# Substitutions in a minibinder against a Megamimivirinae ankyrin repeat protein

The surface covered by the binder lay along helices of the target, an ankyrin repeat protein from Megamimivirinae, and extended into its C-terminal tail. It presented a mixture of aromatic, aliphatic and charged side chains.

Target sequence: MDWENLDLNLCNVDFSDSNLIRELNLEPYPDLSTINSDQEKYDTIENFFTETINKVKSLDNERDIIFSKLHACEMDSHIYQDLKIDYIKTFYKLAILEHQREQAFEYLKNNKTN

Starting minibinder, 70 residues: DDEEEEFEELLEEVAELIEELEKSGDPRVRRLAAAVREQMEDIKSGKLGRRNVRRLLRLANYVKEFAESD

Modelled complex:
């Protein structure tokens, strides 16, 4: 991803892209192919789903911290540009987390009776 | 104002959904509802920004859909 030239335009981003997830240092969606038990698969996804609450909270706090630093920084500095990139990344991270929660929820719904 | 009123309406809708879902006989539904409640409490306390209320409502509706699926 070319973070230096991005605006906050998320409509064309593939939020399931494993390279993007890795670049943003997020945990990937769980790989269920190594799990034999249907109950264990379900429990893994349910835990992943519920753990996102702390991830969202932490990331929302990070975004606020970066915003405060941007307001304290000269707009033409390279530090400002780096902070702007980090700020934009937090919006991408939050969108990926929402997508992952949606993905997890669809799995839980579709496998409820199994 | 209209923005504050919308937030309060959305938050109230989430609270009503959670309250019903927490009474479910299905422990899976109750666990999912508890996760939604934790996020709602974080929004109410300011630990999570108010802009998240629409995402929270979507999450609550997912849990309701889960509860109603067979």
């Amino acid at each position: 991803m070319d973070w230096e030239n991005l605006d906050l335009n998320l409509c064309n981003v593939d939020f399931s892209d494993s390279n993007l997830i890795r670049e943003l240092n997020l945990e990937p969606y769980p790989d269920l192919s190594t799990i034999n038990s249907d109950q264990e698969k379900y429990d893994t996804i349910e835990n992943f789903f519920t753990e996102t609450i702390n991830k969202v909270k932490s990331l929302d706090n990070e975004r606020d911290i970066i915003f405060s630093k941007l307001h304290a920084c000269e707009m033409d500095s390279h530090i400002y540009q780096d902070l702007k990139i980090d700020y934009i990344k937090t919006f991408y991270k939050l969108a990926i987390l929402e997508h992952q929660r949606e993905q997890a929820f669809e799995y839980l719904k579709n496998n409820k009776t199994n | 104002d209209d923005e504050e009123e919308e937030f309060e309406e959305l938050l109230e809708e989430v609270a009503e959904l959670i309250e019903e879902l927490e009474k479910s006989g299905d422990p899976r539904v109750r666990r999912l509802a508890a996760a939604v409640r934790e996020q709602m409490e974080d929004i109410k306390s300011g630990k999570l920004g108010r802009r998240n209320v629409r995402r929270l409502l979507r999450l609550a509706n997912y849990v309701k859909e889960f509860a109603e699926s067979d």

All structures and outcomes were computed predictions, and none was measured in the laboratory. Each candidate was made from the best design so far, initially the starting design, which could not be placed reliably on the target.

## 1. Glu38Arg

Predicted binding strength for the Glu38Arg candidate seemed about level with the starting design. The charge reversal in binder helix 2 left the placement uncertain, with no contacts to compare, and was not kept.

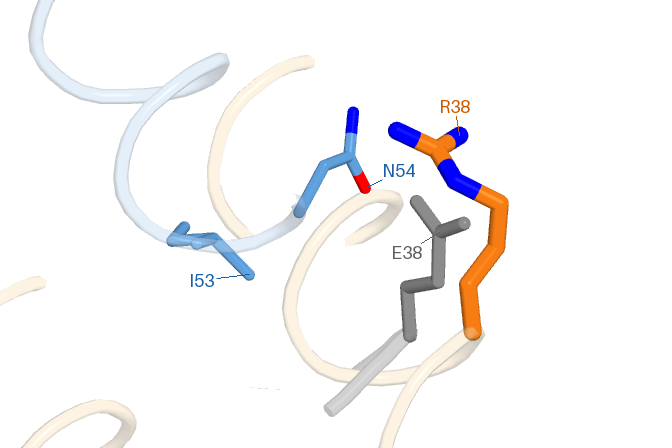
Glu38Arg, with the old side chain in gray, the new one in orange, and target Ile53 and Asn54 in blue. Throughout, dashed lines are the polar contacts of just the one model drawn; the discussion ignores those that don't recur across predictions.

## 2. Tyr62Met

Following Tyr62Met, the binder was predicted to bind far more strongly. It now adopted a defined position, with Met62 in helix 3 resting against target Phe49 and Phe105. Flexible, nonpolar methionine probably fitted these rings better than the bulkier tyrosine. This candidate became the best design so far.

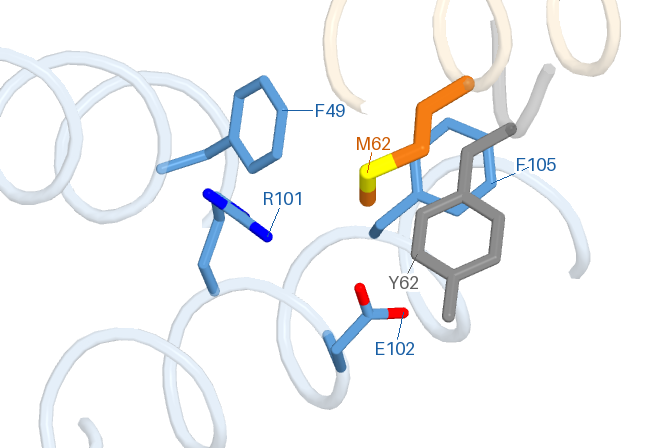
Tyr62Met with target Phe49, Arg101, Glu102 and Phe105.

## 3. Arg28His

The computed verdict on Arg28His was greatly reduced binding. Arg28, in binder helix 2, had lain against target Tyr42 and Lys112, despite the latter's like charge, and hydrogen-bonded to Thr113. Histidine left no reliable placement, perhaps because this design depended on arginine's reach to the target's tail. Arg28 was retained.

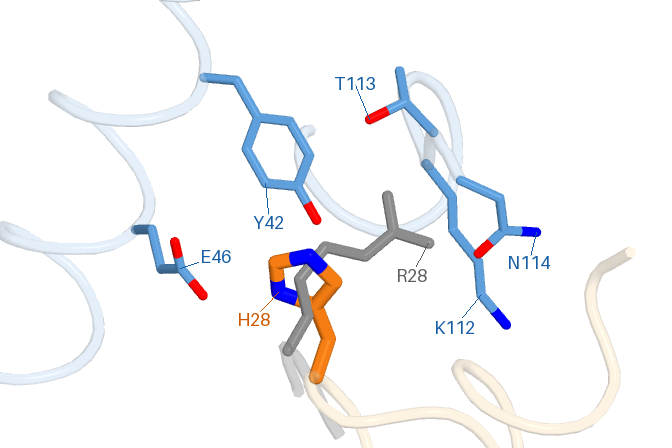
Arg28His with target Tyr42, Glu46, Lys112 and Thr113.

## 4. Met62Arg

Met62Arg rendered the binder less potent in predicted binding. Arginine kept the contact with target Phe105 and formed salt bridges with Glu102 and Glu106, but lost Phe49 and approached the positive Lys109. Binder Gln39 and Glu65 also lost packing contacts. The new charge pairs apparently did not make up for nonpolar packing, and Met62 stayed.

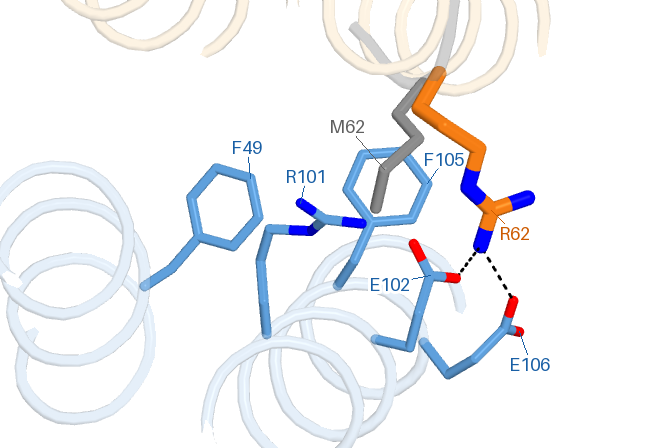
Met62Arg with target Phe49, Glu102, Phe105 and Glu106.

## 5. Arg31Tyr, Leu32Val and Leu59Lys

Were Arg31Tyr, Leu32Val and Leu59Lys adopted, the target was expected to be held far more weakly. In binder helix 2, Arg31 had paired with target Glu46 and Leu32 had contacted Phe49, while Leu59 in helix 3 had met target Ile53. The candidate had no dependable binding mode and was dropped. The removed charge, the shorter branch or a lysine facing nonpolar surface could each have been responsible.

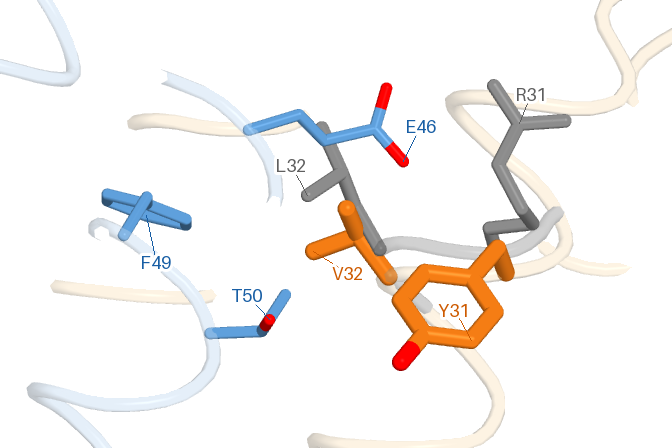
Arg31Tyr and Leu32Val overlaid on the earlier design's pose, with target Glu46, Phe49 and Thr50.

## 6. Leu59Ile

Against the best design so far, Leu59Ile likely won on predicted binding. Isoleucine preserved the contact with target Ile53 and added Arg101, suggesting that its branching suited the site. Although binder Arg28 lost its hydrogen bond to target Thr113 and binder Gln39 no longer lay against target Lys57, the substitution was carried forward.

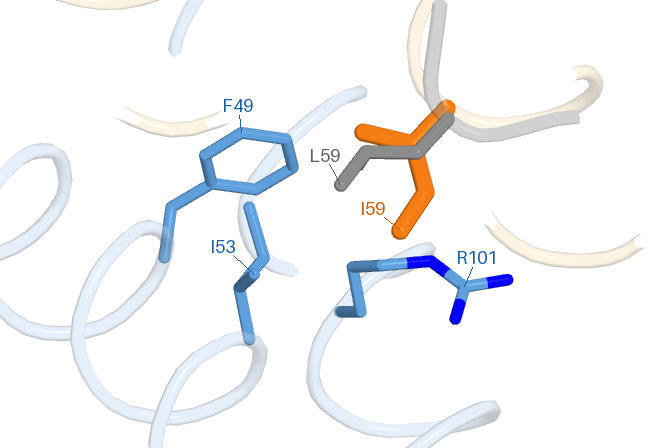
Leu59Ile with target Phe49, Ile53 and Arg101.

## 7. Arg28Asn, Ala35Gly and Ser69Ala

Modelled binding strength with Arg28Asn, Ala35Gly and Ser69Ala seemed far lower than for the best design so far. Binder Arg28 had engaged target Tyr42 and Lys112, Ala35 in helix 2 had touched target Thr50, and the backbone of loop residue Ser69 had hydrogen-bonded to target Lys112. Placement became uncertain, and the set was discarded. Asparagine's shorter reach or glycine's tendency to loosen helices may have contributed, but neither was isolated.

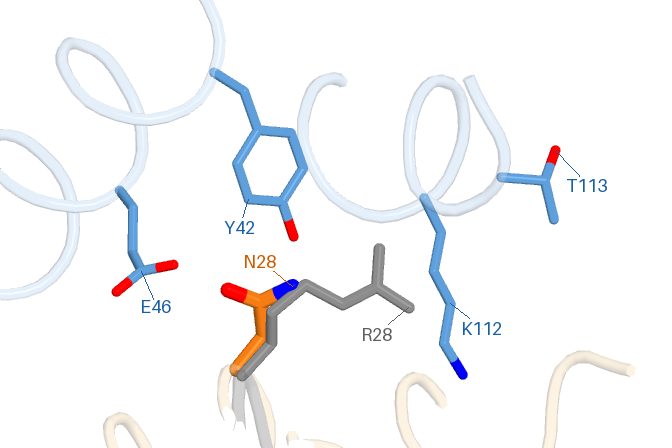
Arg28Asn overlaid on the earlier design's pose, with target Tyr42, Glu46, Lys112 and Thr113.

## 8. Arg28His

Following Arg28His, now alongside Ile59, the binder was predicted to bind far more weakly. Arginine had contacted target Tyr42 and Lys112 and hydrogen-bonded to the latter's backbone. Histidine again gave no well-defined complex and was not kept.

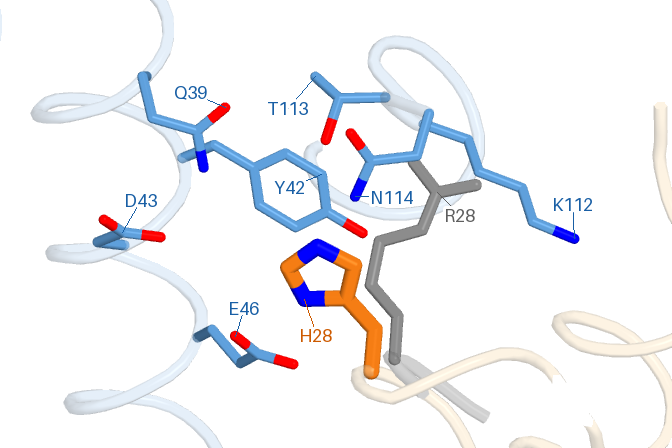
Arg28His with target Gln39, Tyr42, Glu46 and Lys112.

## 9. Leu48Val

The computed verdict on Leu48Val was essentially unchanged binding. In the binder loop between helices 2 and 3, the smaller valine still met target Lys57 but no longer reached Asp60. Binder Arg51 and Arg55 gained contacts with that aspartate and Met62 with target Phe49, while binder Asp42 lost packing against Lys57. These shifts may have cancelled out, and Leu48 remained.

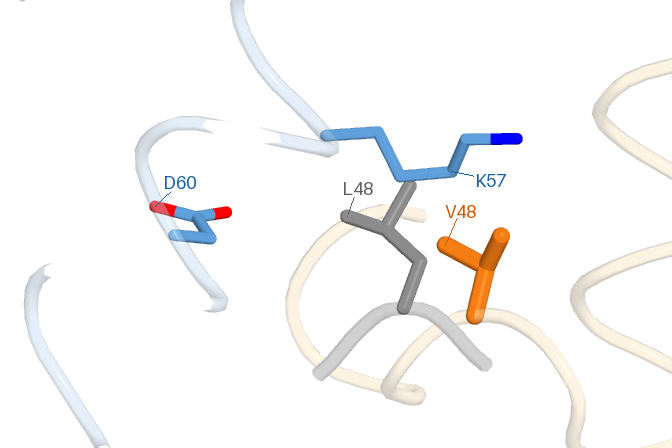
Leu48Val with target Lys57 and Asp60.

## 10. Asn52Ser

Asn52Ser made the binder less potent in modelled binding. Asn52, in binder helix 3, had hydrogen-bonded to target Asp60, which the shorter serine only grazed here. Binder Arg55 replaced Arg51 as that aspartate's salt-bridge partner, and binder Asp42 lost packing against target Lys57. The missing hydrogen bond plausibly contributed in this design, and Asn52 was retained.

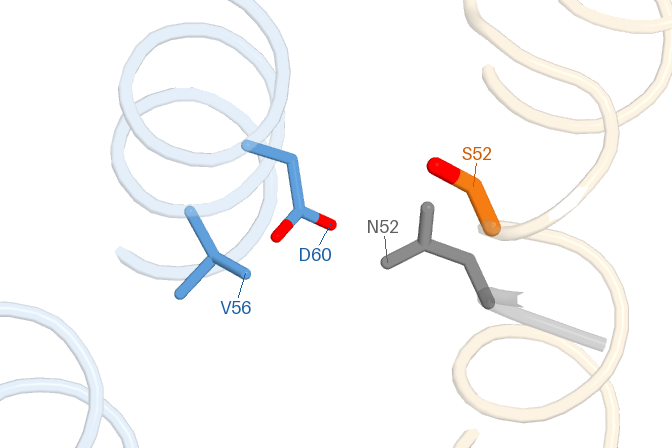
Asn52Ser with target Val56 and Asp60.

## 11. Asp42Glu, Glu65Asp and Phe66Trp

With Asp42Glu, Glu65Asp and Phe66Trp adopted, the target was expected to be held much more weakly. Binder Asp42 in helix 2 and Glu65 in helix 3 had formed salt bridges with target Lys57 and Lys109, respectively. Neighbouring Phe66 had nestled among target Phe105, Leu108, Lys109 and Lys112. The candidate could not be positioned reliably and was dropped. Charge and aromatic character were conserved, so side-chain size or shape probably mattered at one or more sites.

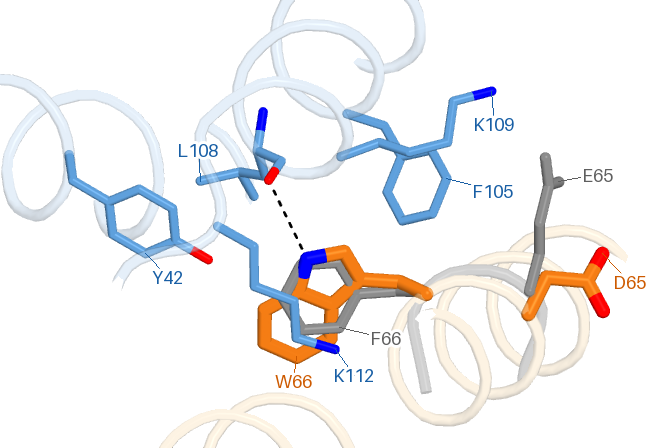
Phe66Trp and Glu65Asp with target Phe105, Leu108, Lys109 and Lys112.

## 12. Arg31Ser, Leu32Ala and Phe66Met

Against the best design so far, Arg31Ser, Leu32Ala and Phe66Met likely lost heavily on predicted binding. They shortened the binder's partners for target Glu46 and Phe49 and replaced the ring beside target Phe105 and Leu108. No trustworthy placement remained, and the loss could not be assigned to any one substitution. None was kept.

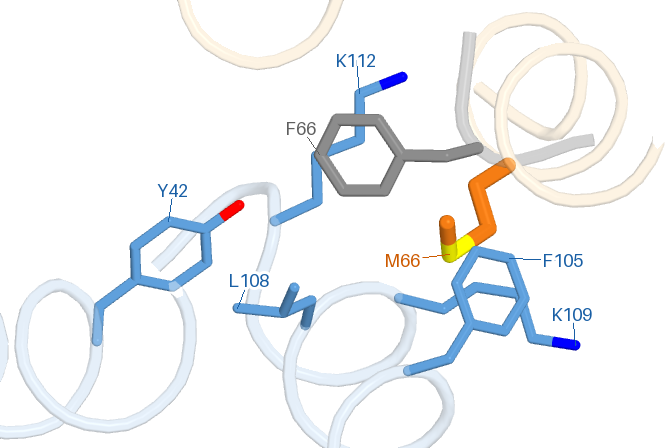
Phe66Met overlaid on the earlier design's pose, with target Phe105, Leu108, Lys109 and Lys112.

## 13. Arg28His, Leu48Val and Phe66Ile

Predicted binding strength with Arg28His, Leu48Val and Phe66Ile seemed higher than for the best design so far. His28 gave up target Lys112, stayed against Tyr42 and hydrogen-bonded to target Gln39 and Glu46. Val48 retained target Lys57 but not Asp60. Ile66 still met target Phe105, Leu108 and Lys109, but held Lys112 only through a backbone hydrogen bond. Binder Leu32, Arg55 and Ile59 gained target Glu46, Asp60 and Phe49, respectively, while Asp42 lost packing and Arg51 its salt bridge to target Asp60.

Alone, His28 had been strongly unfavorable and Val48 neutral, and Ile66 was never tested singly. The effect of histidine therefore appeared to depend on its companions. All three were carried forward.

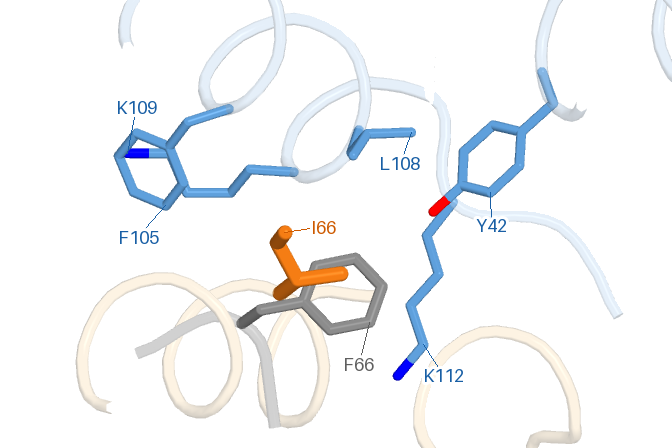
Phe66Ile with target Tyr42, Phe105, Leu108, Lys109 and Lys112.

## 14. Asp26Asn, Gln39Phe and Asn52Ser

Following Asp26Asn, Gln39Phe and Asn52Ser, the binder was predicted to bind far more weakly. Binder loop position 26 lost its glancing contact with the target's tail, Phe39 in helix 2 reached target Lys57 as well as Ile53, and Ser52 kept the hydrogen bond to target Asp60. Binder Arg31 gained a hydrogen bond to target Asn47, but Ala35, Ile66 and Ala67 lost contacts, and binder Arg55 and Arg58 approached target Arg63 and Arg101. Looser packing and repulsion may have explained the result, and the set was rejected.

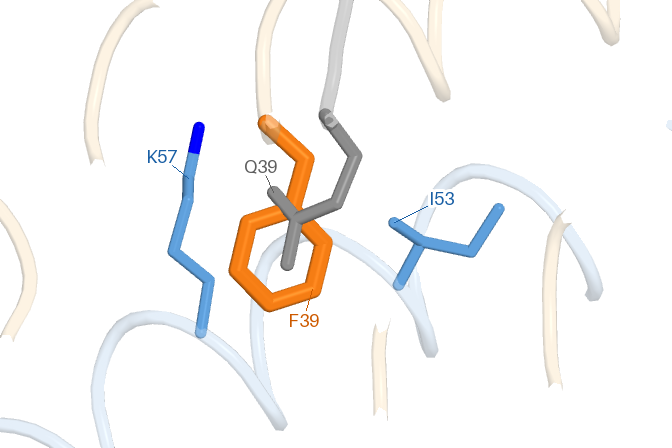
Gln39Phe with target Ile53 and Lys57.

## 15. Asp26Asn

The computed verdict on Asp26Asn alone was reduced binding. Aspartate had only brushed target Lys112 and Thr113, whereas asparagine hydrogen-bonded to the Thr113 backbone, and binder Asp70 gained a salt bridge with Lys112. These contacts did not explain the decline. Asp26 stayed.

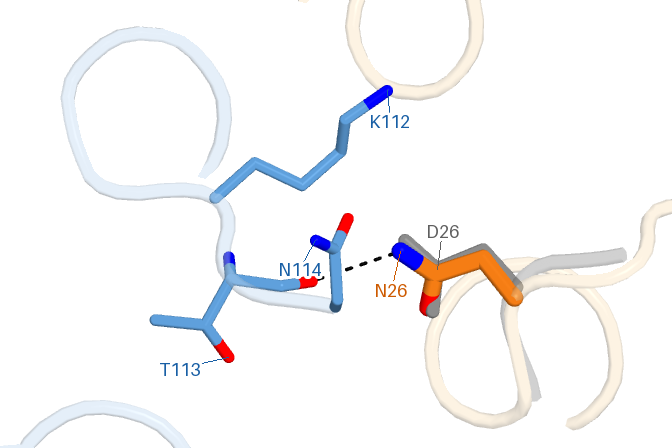
Asp26Asn with target Lys112, Thr113 and Asn114.

## 16. Pro27Thr, Leu32Gln and Met62Ile

Pro27Thr, Leu32Gln and Met62Ile rendered the binder far less potent in predicted binding. Pro27, in binder helix 2, had made no consistent contact, but Leu32 had lain against target Glu46 and Phe49, and Met62 against target Phe49, Arg101, Glu102 and Phe105. The complex became ill-defined, possibly because polar glutamine or branched isoleucine disturbed packing around Phe49. The candidate was discarded.

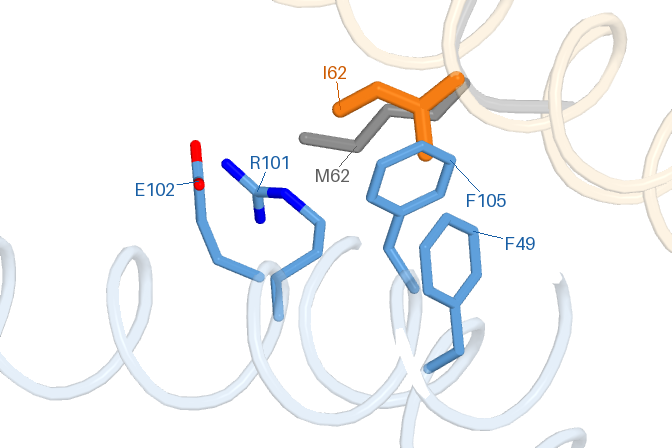
Met62Ile overlaid on the earlier design's pose, with target Phe49, Arg101, Glu102 and Phe105.

## Final design and target preferences

Candidate 13 was the best overall, carrying Arg28His, Leu48Val, Leu59Ile, Tyr62Met and Phe66Ile. It had a confidently modelled interface and far stronger predicted binding than the start.

Final sequence: DDEEEEFEELLEEVAELIEELEKSGDPHVRRLAAAVREQMEDIKSGKVGRRNVRRLLRIANMVKEIAESD

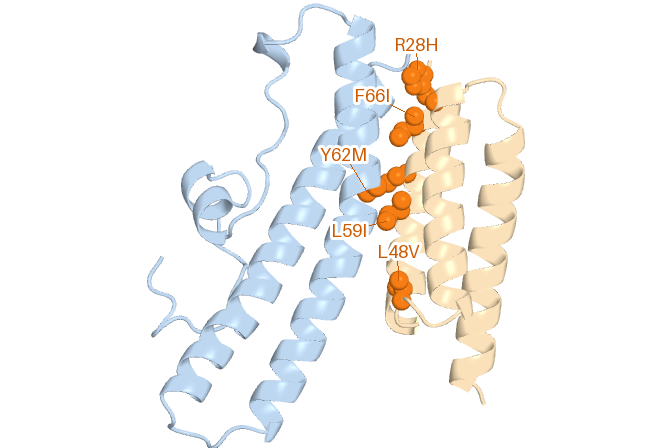
The final complex, with the target in pale blue, the binder in pale orange and side chains differing from the start as orange spheres.

The predictions favored a nonpolar core, with binder Leu32, Ile59, Met62 and Ile66 covering target Phe49, Ile53, Phe105 and Leu108. Single substitutions gave the clearest evidence, supporting methionine over tyrosine or arginine at position 62 and isoleucine over leucine at 59.

Around this core, the favored design paired binder Arg31, Arg51 and Arg55 with target Glu46, Asp64 and Asp60, and binder Asp42 and Glu65 with target Lys57 and Lys109. Asparagine was preferred to serine at binder position 52, and aspartate to asparagine at 26. Histidine at 28 was favored only together with Val48 and Ile66, and otherwise arginine fared far better.

The predictions argued against trading core packing for salt bridges, and against the combinations that made position 32 smaller or polar, put a charge at 59 or enlarged 66. Overall, they favored medium-sized nonpolar side chains over the target's aromatic patch, bordered by polar groups able to reach complementary partners.